The binder covers a patch of ArsR1, an arsenic resistance transcriptional regulator from Pseudomonas putida, where helices, strands and their connecting loops meet. Acidic and basic side chains lie close together here, interspersed with nonpolar ones.

The target sequence is: MAVRAFPGGHMREILTPPIVFKCLADDTRARMTLLIAREGELCVCELTHALELSQPKISRHLAQLREAGILMDRRKGQWVYYRLHPEVPQWVDAMLKGVVDANQEWLSPDALRLAEMGERPQSPVACA

The binder is a nanobody, which starts as: QVQLQESGGGLVQAGGSLRLSCTTSGFTSSAYAESWFRQAPGEEREFVGAIYWYGGSTDYADSVKGRFTISRDNAKNTFYLQMNSLKTEDTAVYYCAKSFSSRGIRDPAEYDYWGQGTQVTVSS

Predicted starting complex, target first:
């Protein structure tokens, strides 16, 4: 029986290559997933800033990635952060990190905007 | 079940060197950072250093910078702490840890995965 990848009572199939590739075939979902893999974890406001997209669009894509079992959210205080799901199959983790390493130039504009965001992990003004 | 296990601790004279190893098992995804902490009796757990998955960059506490080096061998699921020019104040139990969060890498409260610790004793 496939190991459950999600909390919430729903039985979850093991991530297969077609499921992963289909989920990541979107430019926004690919960029946010790779940026999160690079950075460890990011919140919605960091993603909206880095990708220059609206919060509703970012939130919608995050929901799809979370439902697929690629990302997991965690709450710390009033903030919700997204990271690669710790139970992703090893091949998924290795593939994503290999893509980050091989495509640093493609991600560079997003990563630069994120770096220019300044110090704000405890400041609601920076994320609001 | 995930595990981290330190090895390589022991007794060493001041000025000497020692290498600690942290062997991990059961993790299906890479940590954001792999870190070393230490704790002397009666003191709080103190950050020593970290190595990040992306780019292999490292971060060190000021007290050990230039003397300690963290490295990683992914084929062996092992990361290391090379300790050179050891001082008596380096005496402590050393712990390895993994973080899947990029927040508070220097804060032991932000880590959920720890080894059991290995004693390092530096004699004068």
């Amino acid at each position: 029986m496939a190991v459950r990848a999600f909390p919430g009572g729903h039985m979850r199939e093991i991530l297969t290559p077609p499921i992963v590739f289909k989920c990541l075939a979107d430019d926004t979902r690919a960029r946010m997933t790779l940026l999160i893999a690079r950075e460890g974890e990011l919140c919605v406001c960091e993603l909206t800033h880095a990708l220059e997209l609206s919060q509703p669009k970012i939130s919608r894509h995050l929901a799809q990635l979370r439902e697929a079992g690629i990302l997991m959210d965690r709450r710390k205080g009033q903030w919700v952060y997204y990271r690669l799901h710790p139970e992703v199959p090893q091949w998924v983790d290795a593939m994503l990190k290999g893509v980050v390493d091989a495509n640093q130039e493609w991600l560079s504009p997003d990563a630069l905007r994120l770096a220019e965001m300044g110090e704000r992990p405890q400041s609601p003004v920076a994320c609001a | 079940q995930v595990q981290l296990q330190e090895s390589g601790g022991g007794l060493v004279q001041a000025g000497g060197s020692l290498r600690l190893s942290c062997t991990t098992s059961g993790f299906t995804s890479s940590a954001y950072a792999e870190s070393w902490f230490r704790q002397a009796p009666g003191e709080e757990r103190e950050f020593v250093g970290a190595i990040y998955w992306y780019g292999g960059s490292t971060d060190y506490a000021d007290s050990v910078k230039g003397r300690f080096t963290i490295s990683r061998d992914n084929a062996k699921n092992t990361f290391y702490l090379q300790m050179n020019s050891l001082k008596t104040e380096d005496t402590a139990v050393y712990y390895c840890a993994k973080s899947f969060s990029s927040r508070g890498i220097r804060d032991p409260a932000e880590y959920d995965y720890w080894g059991q610790g290995t004693q390092v004793t530096v004699s004068s």

All structures and outcomes here come from computation, not experiment. Numbering is sequential along each chain rather than by an antibody scheme, and substitutions are always in the binder.

What happens with T28S in CDR1 and G55R in CDR2? Predicted affinity is lower, so the starting design remains the running best. Ser28 keeps threonine's hydrogen bonds to the target backbone at Pro86 and Val88 and adds Glu87, while Arg55 reaches the target's Gln104. The binder's Ser102 loses a bond to the target's Glu41, but the contacts do not clearly explain the loss.

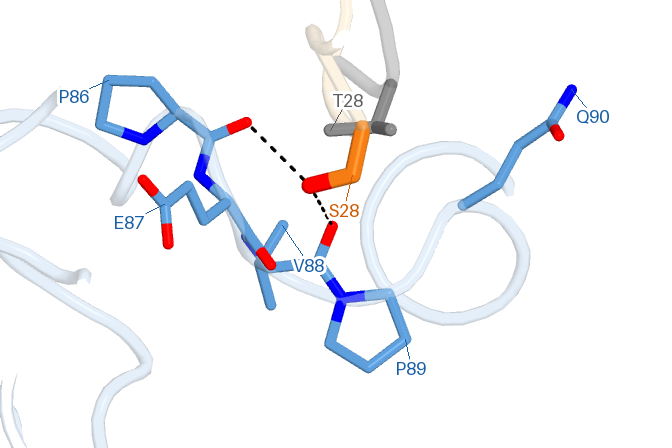
T28S is shown near target Pro86, Glu87 and Val88, with the old side chain gray, the new one orange and target residues blue. Throughout, dashed lines are the polar contacts of just the one model drawn; only those that persist from model to model count as bonds in the text.

And if G55R comes with Y54F and, in CDR3, S101N? There is a slight predicted gain, and this mutant becomes the running best. Lacking a hydroxyl, Phe54 gives up hydrogen bonds to the target's Arg38 and Gln104 but still rests against both, and Arg55 bonds to Gln104. Asn101 keeps serine's bond to the target's Arg74 and trades Glu41 for Arg83. No single substitution can take the credit.

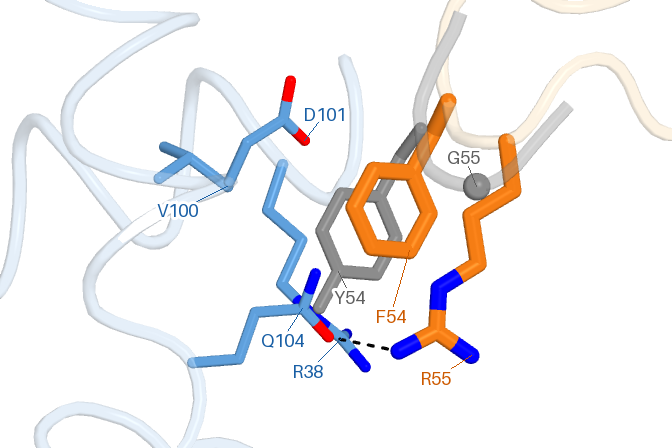
Y54F and G55R are shown with target Arg38, Val100 and Gln104.

What does N101S do alongside E110D? The modelled interface deteriorates. Glu110 forms salt bridges with the target's Arg74 and Lys76, whereas Asp110 holds only Lys76, plausibly because it is shorter. Ser101 switches from the target's Arg83 back to Glu41, and the binder's neighbouring Ser102 loses contacts with the target's Gly40 and Glu41.

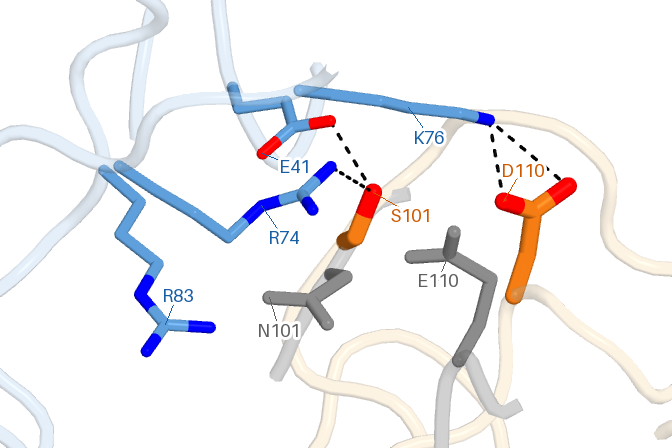
N101S and E110D appear with target Glu41, Arg74, Lys76 and Arg83.

How about R55Q, S102H and R103Y? The predicted loss is large, and the mutant cannot be placed reliably on the target. In the running best, Ser102 and Arg103 hydrogen-bond to the target backbone around Glu41, and Arg103 pairs with the target's Glu46. Tyrosine cannot supply that charge, and histidine may crowd the loop.

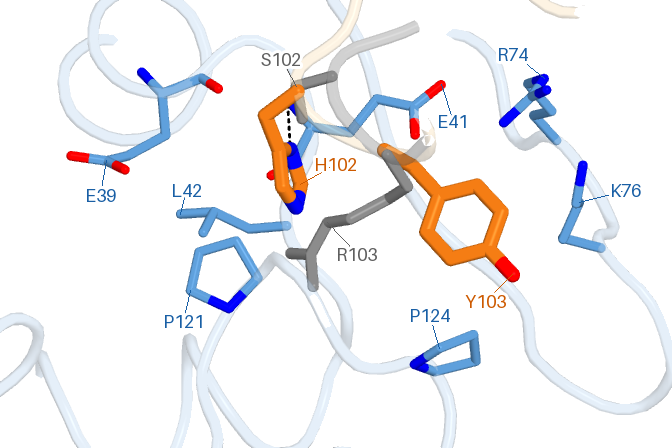
R103Y and S102H are drawn with target Glu39, Glu41 and Leu42.

What follows from R103H with E110Q? This mutant is far less likely to bind, by the model, and has no dependable pose. The original side chains form salt bridges, Arg103 with the target's Glu46 and Glu110 with its Arg74 and Lys76. Glutamine is neutral and histidine mostly so, which suggests that CDR3 loses its charge pairing.

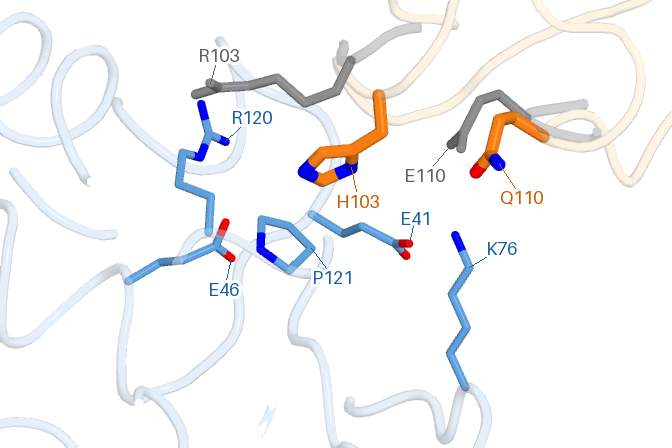
R103H and E110Q are shown with target Glu41, Glu46 and Lys76, the old binder laid onto the new pose.

Where do R55G and N101S lead, with Phe54 left in place? Predicted affinity is lower. Gly55 cannot reach the target's Gln104, Ser101 lets go of the target's Arg83, and the binder's Ser102 again loses loop contacts. Since this mutant is the starting design plus Y54F, Arg55, Asn101 or both appear to contribute to the running best.

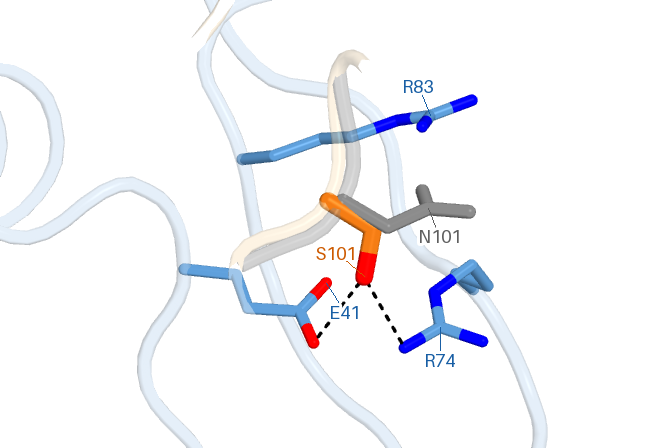
N101S appears beside target Glu41, Arg74 and Arg83.

What do the tyrosines of S29Y and N101Y bring? They are predicted to diminish binding. Tyr29 spreads over the target's Pro86, Glu87 and Val88, but the binder's adjacent Ser30 loses its backbone bonds to the target's Asp93 and Lys97. Tyr101 lies against the target's Arg74 and Arg83 without asparagine's hydrogen bonds. The added bulk may not repay those polar losses.

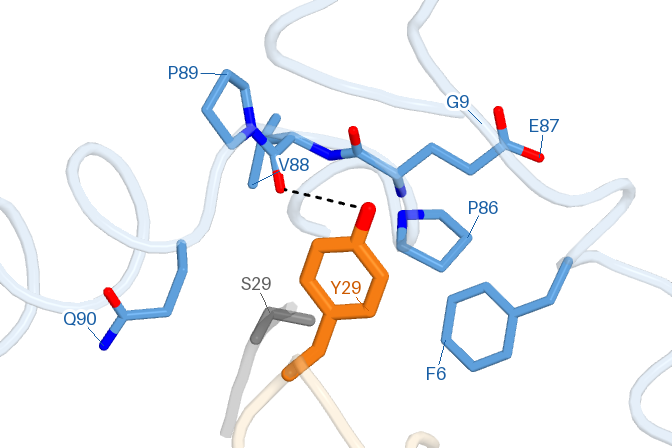
S29Y is drawn with target Phe6, Pro86, Glu87 and Val88.

How does the binder respond to T28V, S30Y and R55T? The modelled interface deteriorates sharply, leaving no trustworthy arrangement to inspect. Valine lacks the hydroxyl with which Thr28 bonds to the target backbone, tyrosine is much bulkier than the serine beside the target's Asp93, and threonine probably falls short of the target's Gln104. Any of these could matter.

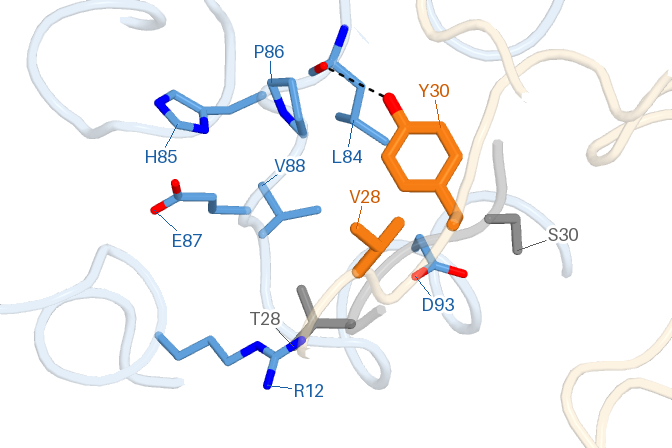
S30Y and T28V are shown with target Pro86, Val88 and Asp93.

What about F100N, N101S and R103Y, all in CDR3? Predicted affinity is far lower, and the binder's placement is uncertain. The mutant gives up the ring that rests on the target's Arg83 and Pro86, the amide that bonds to its Arg74 and Arg83, and the charge facing its Glu46. Losing Arg103 is again a suspect, though not the only one.

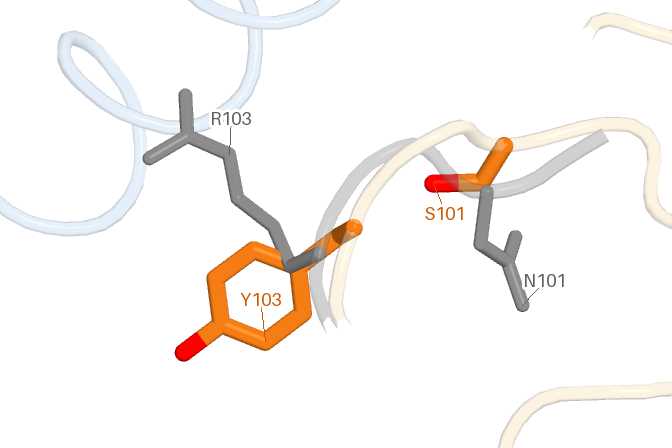
R103Y and N101S are shown with the old binder laid onto the new pose and no target residue close enough to draw.

What comes of S30R together with G104W? The modelled interface improves, making this mutant the running best. Ser30 hydrogen-bonds to the target's Asp93, whereas the longer, positive Arg30 forms a salt bridge with its Asp101. Where glycine has no lasting contact, Trp104 lies against the target's Lys76 and Tyr81 and bonds to its Glu41. The whole binder also shifts, so the gain may reflect either side chain or the new fit.

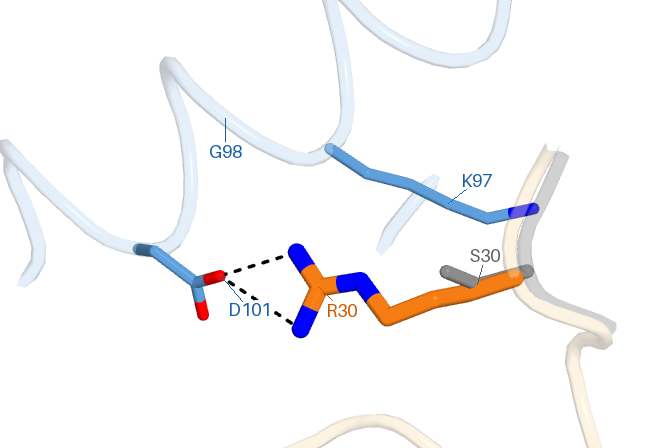
S30R is shown with target Lys97, Gly98 and Asp101, the old binder laid onto the new pose.

How do the nonpolar substitutions T28L and N101M fare? They bring a large predicted loss. Thr28 by now hydrogen-bonds to the target's Gln90, while Leu28 finds no regular partner. Met101 leaves asparagine's place at the target's Arg83 and Leu84 backbone for Ala37 and Gly40. The binder moves and its Arg30 loses the salt bridge, suggesting that the polar side chains help set the pose.

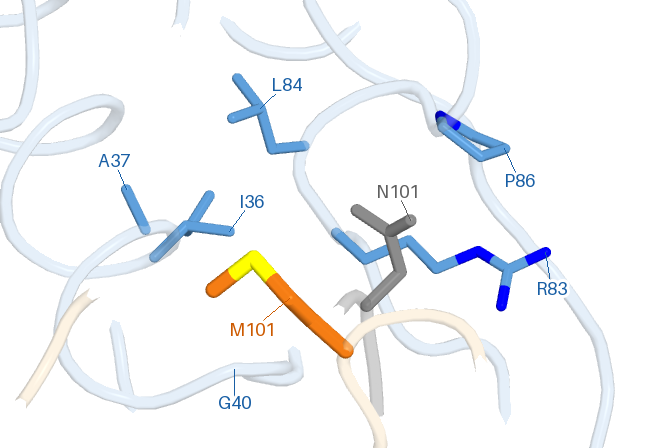
N101M appears among target Ala37, Gly40, Arg83 and Leu84.

And what if aromatic rings give way to isoleucine, in Y52I and F100I? Predicted affinity is higher, and both substitutions pass into the running best. Tyr52 only grazes the target's Gln122, and Ile52 makes no persistent contact. Phe100 has lost its hold in the shifted pose, whereas Ile100 sits against the target's Pro86, a suitable nonpolar partner. The binder's Arg30 now pairs with the target's Asp93. Either substitution could be responsible.

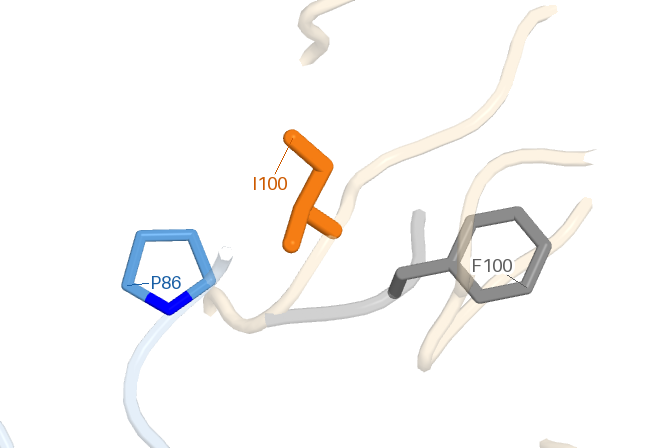
F100I is drawn beside target Pro86.

What is the effect of F54Y with W104Y? Predicted affinity is essentially unchanged, and the running best stays. Phe54 nestles among the target's Ala37, Arg38, Leu84, Leu96 and Lys97, while Tyr54 bonds to Arg38 and touches Val100. Tyr104 covers the target's Lys76 and Tyr81 much as tryptophan does. Both positions seem to accept another aromatic ring, unless opposing effects cancel.

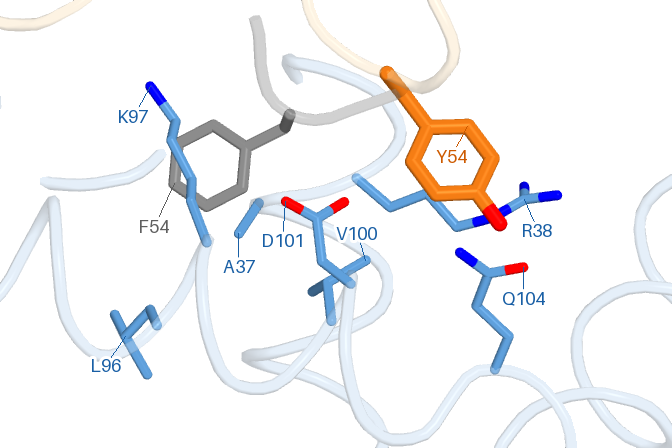
F54Y is shown with target Ala37, Arg38, Leu96 and Val100.

What do R55G, R103Y and W104G do together? They are predicted to diminish binding greatly, and no credible pose emerges. Arg55, which now pairs with the target's Glu39, disappears along with the charge facing its Glu46 and the ring covering its Lys76 and Tyr81. Their shares in the loss cannot be separated.

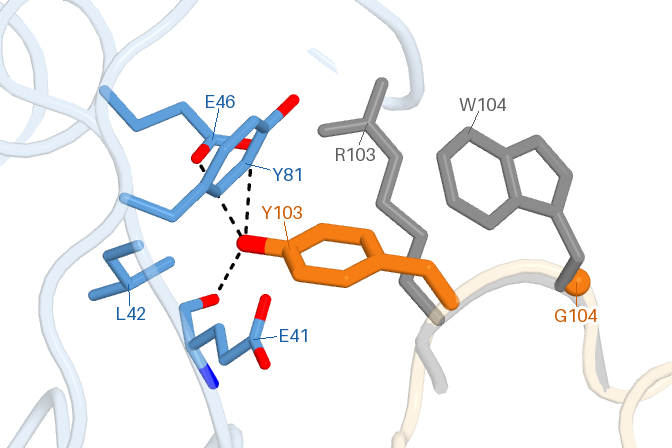
R103Y and W104G are shown with target Glu41, Glu46 and Tyr81, the old binder laid onto the new pose.

The best design overall carries S30R, Y52I, Y54F, G55R, F100I, S101N and G104W, and its predicted affinity is far higher than that of the start.

Its sequence is: QVQLQESGGGLVQAGGSLRLSCTTSGFTSRAYAESWFRQAPGEEREFVGAIIWFRGSTDYADSVKGRFTISRDNAKNTFYLQMNSLKTEDTAVYYCAKSINSRWIRDPAEYDYWGQGTQVTVSS

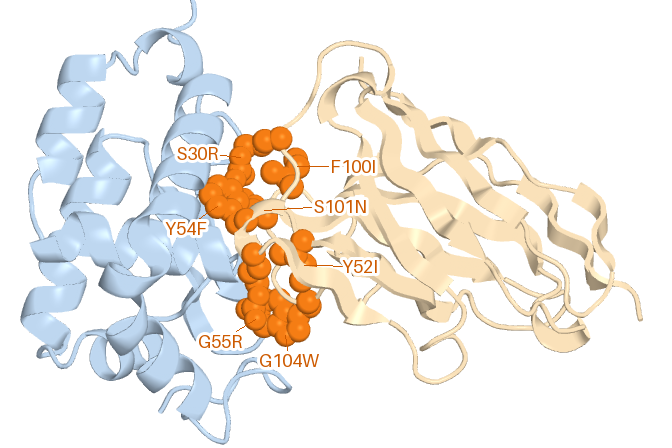
The whole final complex is shown with the target pale blue, the binder pale orange and side chains that differ from the start as orange spheres.

So what does this target want from a binder? The predictions favor complementary charges in CDR3: Arg103 facing the target's Glu46, and a full-length Glu110 reaching its Arg74 and Lys76. They also favor a polar Asn101 beside the target's Arg83 and Leu84, a nonpolar Ile100 on its Pro86, and an aromatic residue at binder position 104 over its Lys76 and Tyr81. In the other loops, they favor Arg30 near the target's Asp93, an aromatic ring at position 54 against its Arg38, and Arg55 near its Glu39. The binder's unchanged Tyr32 and Trp53 complete the interface.

The predictions argue most consistently against replacing Arg103, since every mutant lacking it shows a large predicted loss. They also disfavor shortening or neutralizing Glu110, exchanging Asn101 for serine, tyrosine or methionine, and making binder position 28 nonpolar. Because the substitutions come in groups, each preference remains an inference.